The binder, an antibody Fv, covered a largely helical surface of a glutaredoxin domain-containing protein from Gemella. Aromatic and aliphatic side chains lay there among threonines and charged residues, with an acidic loop and strand alongside.

Target sequence: MEYILYFAETCPDTAPFKEKLAELGITYKEVEVMSSLKNFKEFLFVRDTYTQFEGIRGNMKIGIPCLVISESECILELSELTKLK

Starting design: VH: EVQLVQSGAEVKKPGSSVKVSCKASGGIFSLMDISWVRQAPGQGLEWMGGIIIIIDTENYAQKFQGRVTITADESTSTAYMELSSLRSEDTAVYYCARLAGDAVYFASWGQGTLVTVSS VL: NFMLTQPHSVSESPGKTVTISCTRSSGDISKLYTYWYQQRPGSAPTTVIYRHTNRPSGVPDRFSGSIDSSSNSASLTISGLKTEDEADYYCQSYRVLPKEFVFGGGTKLTVL

Predicted starting complex, target first:
């Protein structure tokens, strides 16, 4: 399964997240969530169906950057990326 | 309340196409996400694909990619599913269904359209 | 790709409790929501559980959903069974790449 990164260029966490992924040699499809309503809707599907977002939904948070790594898992925190190895 | 009313039953020959309609009322059509789900006789539910109307974007189940086309006409508040190259195993009840506005589940279902494919 | 496996049929007496299982073949069931639908004969399906455990408005509280990570399964539990509960029940989840909605094979509930 190809990894997918949901991000916004304006999000201050994006650059550190991408830098860490590059350091780890991890490839992914890029989806910039603010660039189109289609990309935003694609992200919302993930945000509303993955249980990892339970603390984000309803709390005025977007939930990006978000790396989807499998049918059942995504990574929302920079510190968790090292577990991908 | 969103209500979905589908076109009537059809009998088709192998190799032909069928186009089923799904007229929506009781909501803002352009904001709906409409899916198509079929059920062969005595079998389970099978998702075929859907359309996110506001962005005119379709997603199809891999099994149906290339044979199914889903469209929407905002002027008539009607979604369509067209299945081509029909085979006898395509005999089924075809449902349209709308995703809930606040969750990702099928909140409203049409009454179903029986399509029979026989020679 | 994953599958959702349900028993083909279950039966139980009125007033009793039944549990219908839905086993996910791959991926952690606790990380993606599971949904449940009821389909009475000759009718379109209706939703009885969304996001693992929630009931839509109008669904009796005798319907409940749960998950068990150790067996990687979801369950629909119906207590105080009524003859009107006799129906087919489907679990449902989804994929992201590509986007697909995946149904279990269905379970026929007979109320004897």
């Amino acid at each position: 399964m190809e990894y997918i990164l949901y991000f916004a260029e304006t999000c201050p966490d994006t650059a550190p997240f991408k830098e860490k992924l590059a350091e780890l040699g991890i490839t992914y499809k890029e989806v910039e969530v603010m660039s189109s309503l289609k990309n935003f809707k694609e992200f919302l599907f993930v945000r509303d169906t993955y249980t990892q977002f339970e603390g984000i939904r309803g709390n005025m948070k977007i939930g990006i950057p978000c790396l989807v790594i499998s049918e059942s898992e995504c990574i929302l925190e920079l510190s968790e990326l090292t577990k991908l190895k | 309340e969103v209500q979905l009313v589908q076109s009537g039953a059809e009998v088709k020959k192998p190799g032909s196409s069928v186009k089923v309609s799904c007229k929506a009322s009781g909501g803002i059509f352009s904001l709906m996400d409409i899916s198509w789900v079929r059920q062969a006789p005595g079998q389970g539910l099978e998702w075929m694909g859907g359309i996110i109307i506001i962005i005119d974007t379709e997603n199809y189940a891999q099994k149906f990619q290339g044979r199914v086309t889903i469209t929407a006409d905002e002027s008539t508040s009607t979604a369509y599913m067209e299945l081509s190259s029909l085979r006898s195993e395509d005999t089924a009840v075809y449902y349209c269904a709308r995703l809930a506005g606040d969750a990702v589940y099928f909140a409203s279902w049409g009454q179903g359209t029986l399509v029979t494919v026989s020679s | 790709n994953f599958m959702l496996t349900q028993p083909h049929s279950v039966s139980e007496s009125p007033g009793k409790t039944v549990t219908i299982s839905c086993t996910r073949s791959s991926g952690d069931i606790s990380k993606l929501y599971t949904y449940w639908y009821q389909q009475r004969p000759g009718s379109a399906p209706t939703t009885v559980i969304y996001r693992h455990t929630n009931r839509p408005s109008g669904v009796p509280d005798r319907f409940s959903g749960s998950i068990d990570s150790s067996s990687n399964s979801a369950s629909l539990t119906i207590s105080g069974l009524k003859t009107e509960d006799e129906a087919d029940y489907y679990c449902q989840s989804y994929r992201v790449l590509p986007k697909e909605f995946v149904f279990g094979g269905g379970t026929k509930l007979t109320v004897l």

All structures and outcomes described here were predicted by modelling, and none was checked by experiment. Numbering runs sequentially along each chain. Binder residues are marked VH or VL, and unmarked residues belong to the target.

At the outset, VH I52, VH I54 and VH I55 in CDR-H2 covered the patch formed by L37, K38 and K41. VH V104 and VL Y94 lay against F45 and T49, while CDR-L1 reached T51, S72 and their neighbours. This design served as the first lead.

The first variant paired VL G27Q with VL Y33Q and scored far below the start. VL G27 had only grazed S72, whereas VL Y33 had lain across D48, T49 and T51 and hydrogen-bonded to E54 and R57. The variant could not be placed reliably on the target. Loss of the tyrosine was the likelier cause, although the substitutions were not separated.

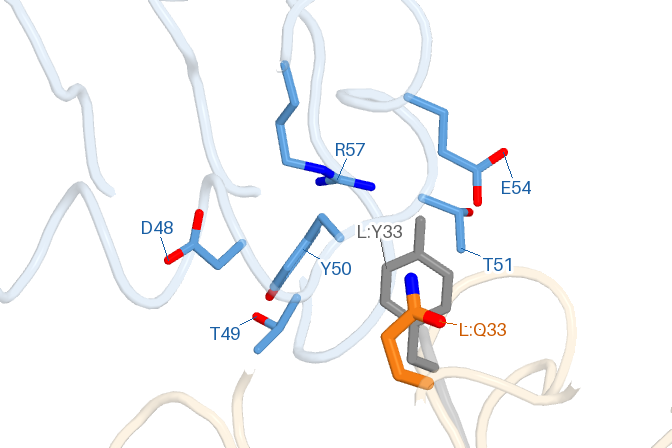
VL Y33Q beside target D48, T49, Y50, T51, E54 and R57, with the old side chain gray, the new one orange and target residues blue. Here and below, any dashes link polar atoms that lie close in one sampled model; the text counts only contacts that most of the models share.

VH I55L, made alone, was predicted to diminish binding. The isoleucine had rested on L37, K38 and K41, and no dependable arrangement emerged for leucine. Since the two are equal in size and both nonpolar, the position of the branch probably mattered.

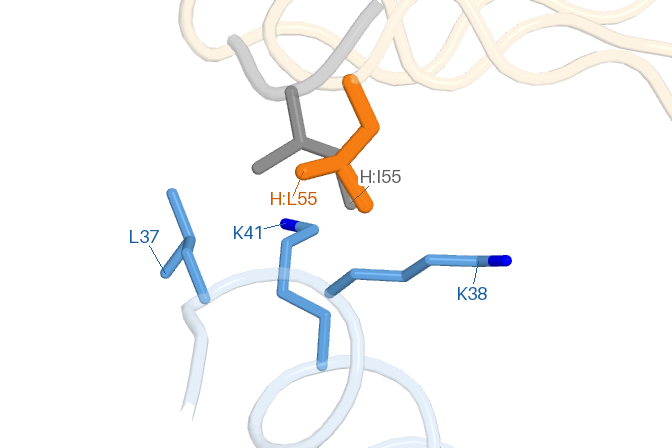
VH I55L with target L37, K38 and K41.

Combining VH I52W with VH I55W ranked far lower than the current lead. Both isoleucines had touched K41, whose methylene chain offers a nonpolar surface. Two indole rings may have been too bulky here, but the modelled complex was too uncertain to show it.

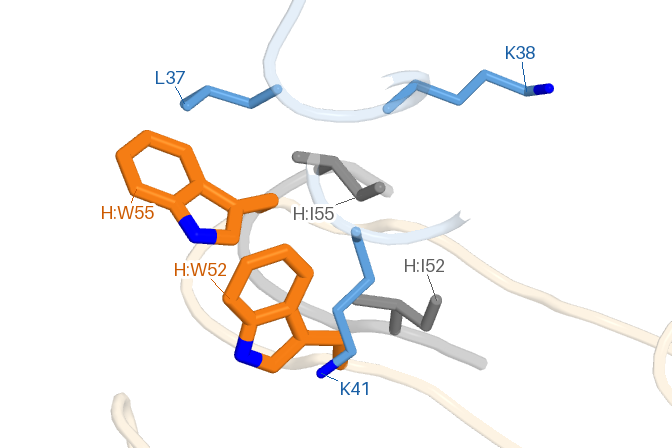
VH I52W and VH I55W near target L37, K38 and K41.

VH I54L together with VL K31M was predicted to be tolerated, leaving the lead unchanged. Leucine preserved the contact with L37. Methionine gave up the lysine's salt bridge to E73 but kept the backbone-to-backbone hydrogen bond with T51 and lay against Q52 and S72. The charge at VL 31 therefore seemed dispensable.

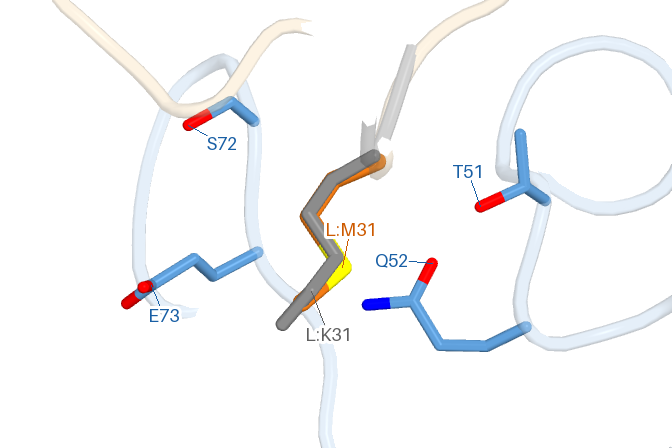
VL K31M among target T51, Q52, S72 and E73.

A variant carrying VH G101D and VL R95H scored above the start and became the current lead. Neither residue at VH 101 made a lasting target contact. In CDR-L3, the arginine had merely brushed F45 and E71, whereas histidine settled against E71 and hydrogen-bonded to it. A compact donor may have suited that carboxylate, though the gain belonged to the pair.

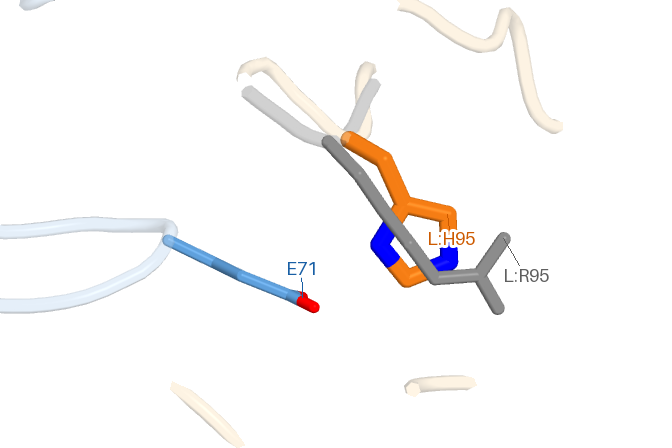
VL R95H next to target E71.

With VH V104I and VL L32M added, the design ranked level with the current lead, and neither was kept. Isoleucine retained the valine's contacts with F45 and D48 but not T49, and methionine retained the leucine's with T49 and Y50 but not S72. Nearby, VL D28 gained a backbone hydrogen bond to S72 as VL K31 lost one to T51. Both substituted sites appeared to accept a similar nonpolar residue.

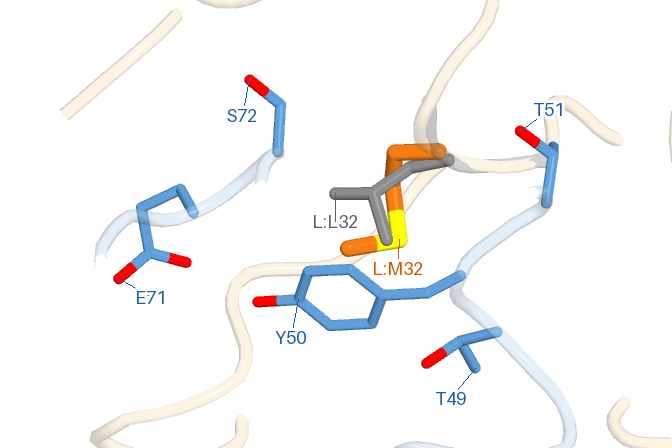
VL L32M with target T49, Y50, T51, E71 and S72.

The pairing of VL K31F and VL Y35K was predicted to be damaging. Phenylalanine kept the backbone bonds to T51 and the contact with S72, and also reached Q52. At VL 35, a faint contact with D48 disappeared. These small changes did not explain the decline or show which substitution caused it.

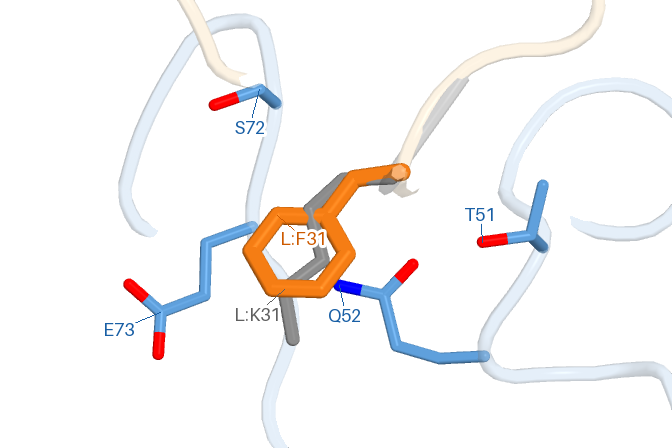
VL K31F beside target T51, Q52, S72 and E73.

VH I55Q with VL Y33D scored far below the current lead and yielded no trustworthy structure. A polar amide replaced the hydrocarbon against L37, K38 and K41, and a short carboxylate replaced the ring beside D48 and E54. Lost packing and repulsion between acids were both plausible causes.

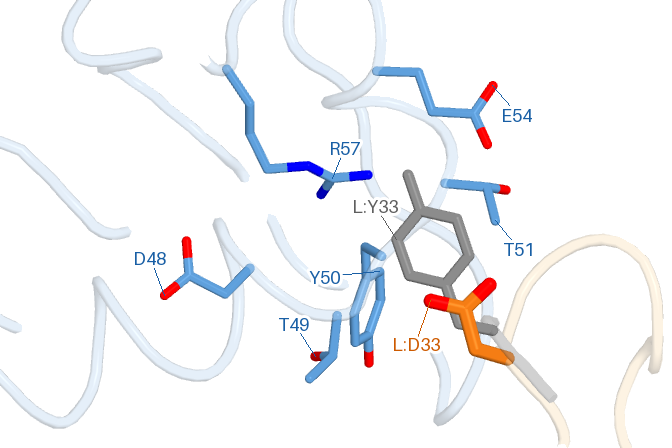
VL Y33D near target D48, T49, Y50, T51, E54 and R57.

For VH I55A with VL K31N, predicted binding was about unchanged, and the lead stood. Alanine touched only L37, which VH I54 no longer reached, but VH D33 gained a salt bridge to K41 and VH T57 met K38. Neighbours may thus have compensated for a small residue at VH 55. Asparagine held the backbone pairing with T51 and hydrogen-bonded to the backbone of S72.

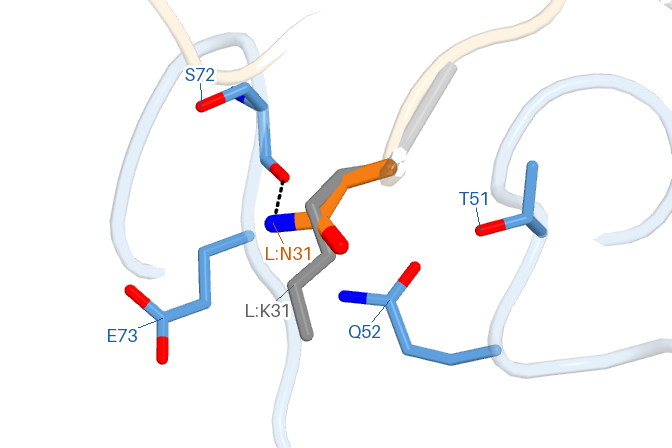
VL K31N with target T51, Q52, S72 and E73.

The single substitution VL H52N in CDR-L2 was predicted to be advantageous and was carried forward. Histidine and asparagine each only skimmed T51, so the contacts offered no reason for the gain.

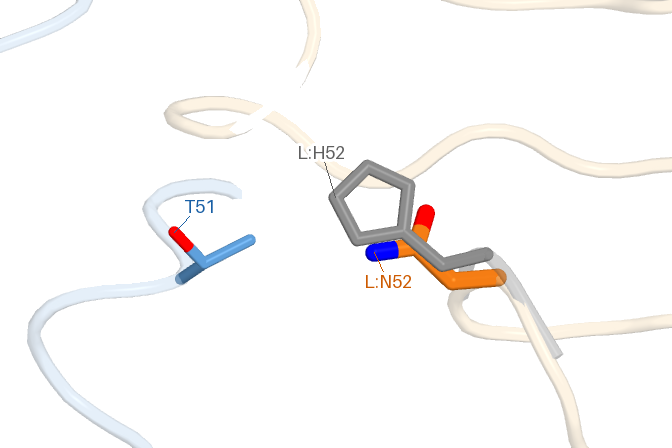
VL H52N near target T51.

VL R51L combined with VL Y94W ranked lower than this new lead. Leucine removed a positive charge from the vicinity of R57 and just reached D48, while tryptophan lay on F45 and T49 as tyrosine had. Relieving a like-charge approach would ordinarily help, so the larger ring may have fitted less well, but neither substitution was examined alone.

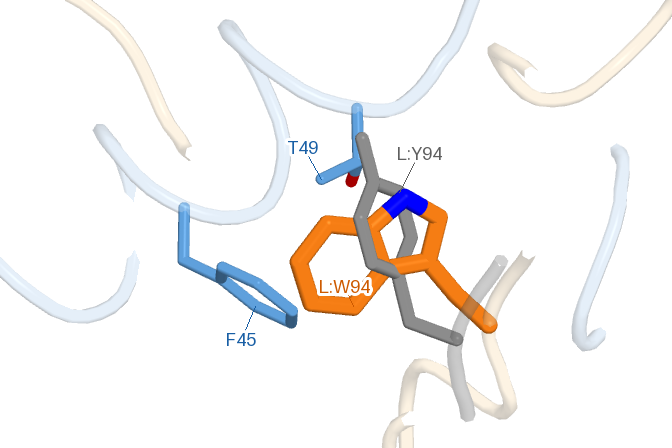
VL Y94W against target F45 and T49.

Together, VL P98T and VL E100S in CDR-L3 were predicted to boost binding greatly, and both entered the lead. Neither position had a steady target contact before or after. Elsewhere, VH D33 formed a salt bridge with K41, and VH I52 and VH L99 came onto F45. Meanwhile VH V104 and VL L32 left T49, and VL K31 left S72. Removing a constrained proline and a negative charge may have let the loops settle differently, making the benefit indirect.

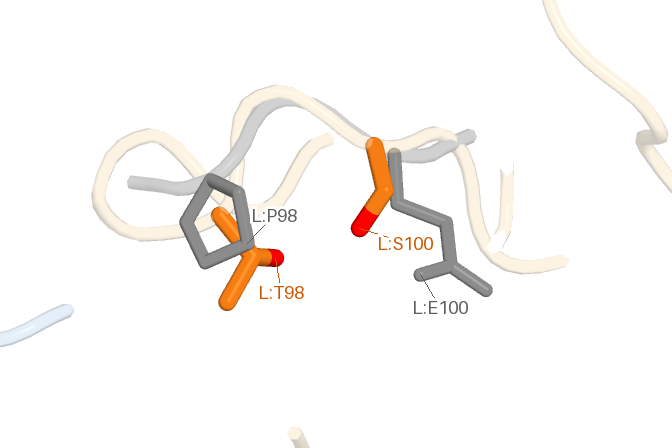
VL P98T and VL E100S, with no target residue near enough to be drawn.

On that background, VH I55W with VL Y33E was predicted to be severely damaging. Tryptophan kept L37 but lost K38, and VH I52 shifted from F45 to K41. Glutamate formed a salt bridge with R57 and still touched T49 and T51, but lost the tyrosine's contacts with D48 and E54. The new ion pair apparently could not offset the combined losses.

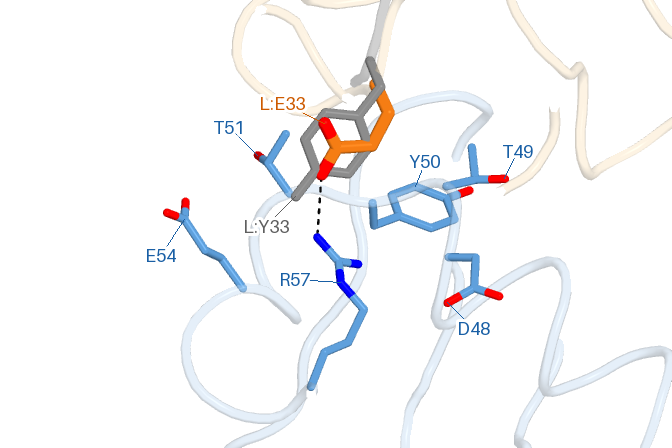
VL Y33E among target D48, T49, Y50, T51, E54 and R57.

VL Y33N on its own scored below the current lead. Asparagine hydrogen-bonded to the backbones of D48 and T49, but the broad packing and the bonds to E54 and R57 were gone, and VL R51 sat close to the like-charged R57. This variant isolated the tyrosine's value, which probably came from combining a flat ring with a far-reaching hydroxyl.

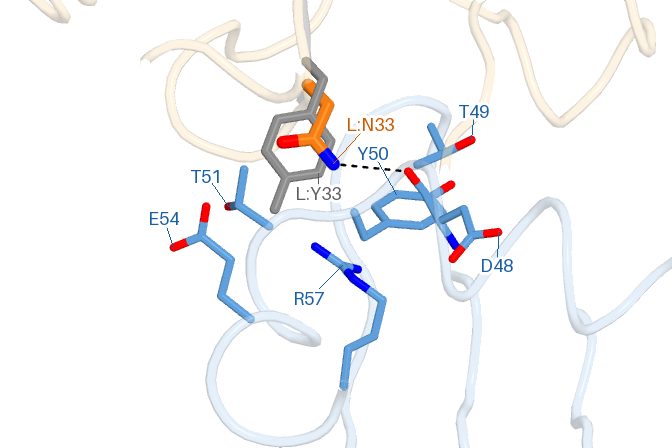
VL Y33N with target D48, T49, Y50, T51, E54 and R57.

The VL R51N variant ranked about even with the current lead and was not adopted. Arginine had been at the very edge of contact with R57, and asparagine made no persistent contact, consistent with a peripheral position.

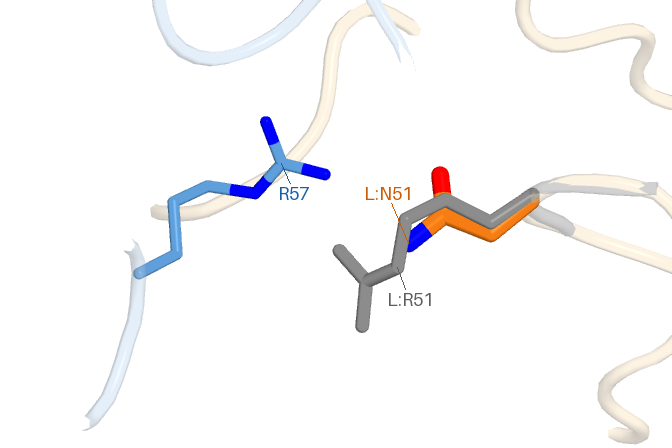
VL R51N near target R57.

The best design overall therefore carried VH G101D, VL H52N, VL R95H, VL P98T and VL E100S. It ranked far higher than the start, and its interface was modelled with confidence.

Final design: VH: EVQLVQSGAEVKKPGSSVKVSCKASGGIFSLMDISWVRQAPGQGLEWMGGIIIIIDTENYAQKFQGRVTITADESTSTAYMELSSLRSEDTAVYYCARLADDAVYFASWGQGTLVTVSS VL: NFMLTQPHSVSESPGKTVTISCTRSSGDISKLYTYWYQQRPGSAPTTVIYRNTNRPSGVPDRFSGSIDSSSNSASLTISGLKTEDEADYYCQSYHVLTKSFVFGGGTKLTVL

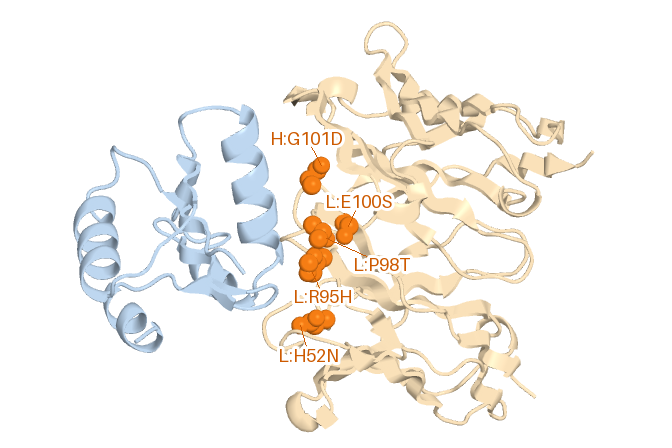
The whole final complex, with the target pale blue, the binder pale orange and side chains that differ from the start as orange spheres.

Taken together, the predictions favored a tyrosine at VL 33, spread over D48, T49 and T51 and bonded to E54 and R57. They also favored nonpolar and aromatic cover for F45, supplied by VH I52, VH L99, VH V104 and VL Y94, with VL L32 and VL V96 on Y50 and a compact VH I55 on L37 and K38. Polar partners completed the best interface: VH D33 paired with K41, VL K99 with E42, and VL R24, VL S26 and VL H95 met E71. At VL 31, the backbone bond to T51 seemed to matter more than the charge. Positions with little or no contact also counted, with asparagine preferred at VL 52 and threonine and serine preferred jointly at VL 98 and VL 100.

The predictions argued against short polar or acidic replacements for VL Y33 and against leucine at VH 55. They also disfavored glutamine at VH 55, tryptophan at VH 52, VH 55 or VL 94, and VL K31F with VL Y35K, though less certainly, since these appeared only in paired substitutions.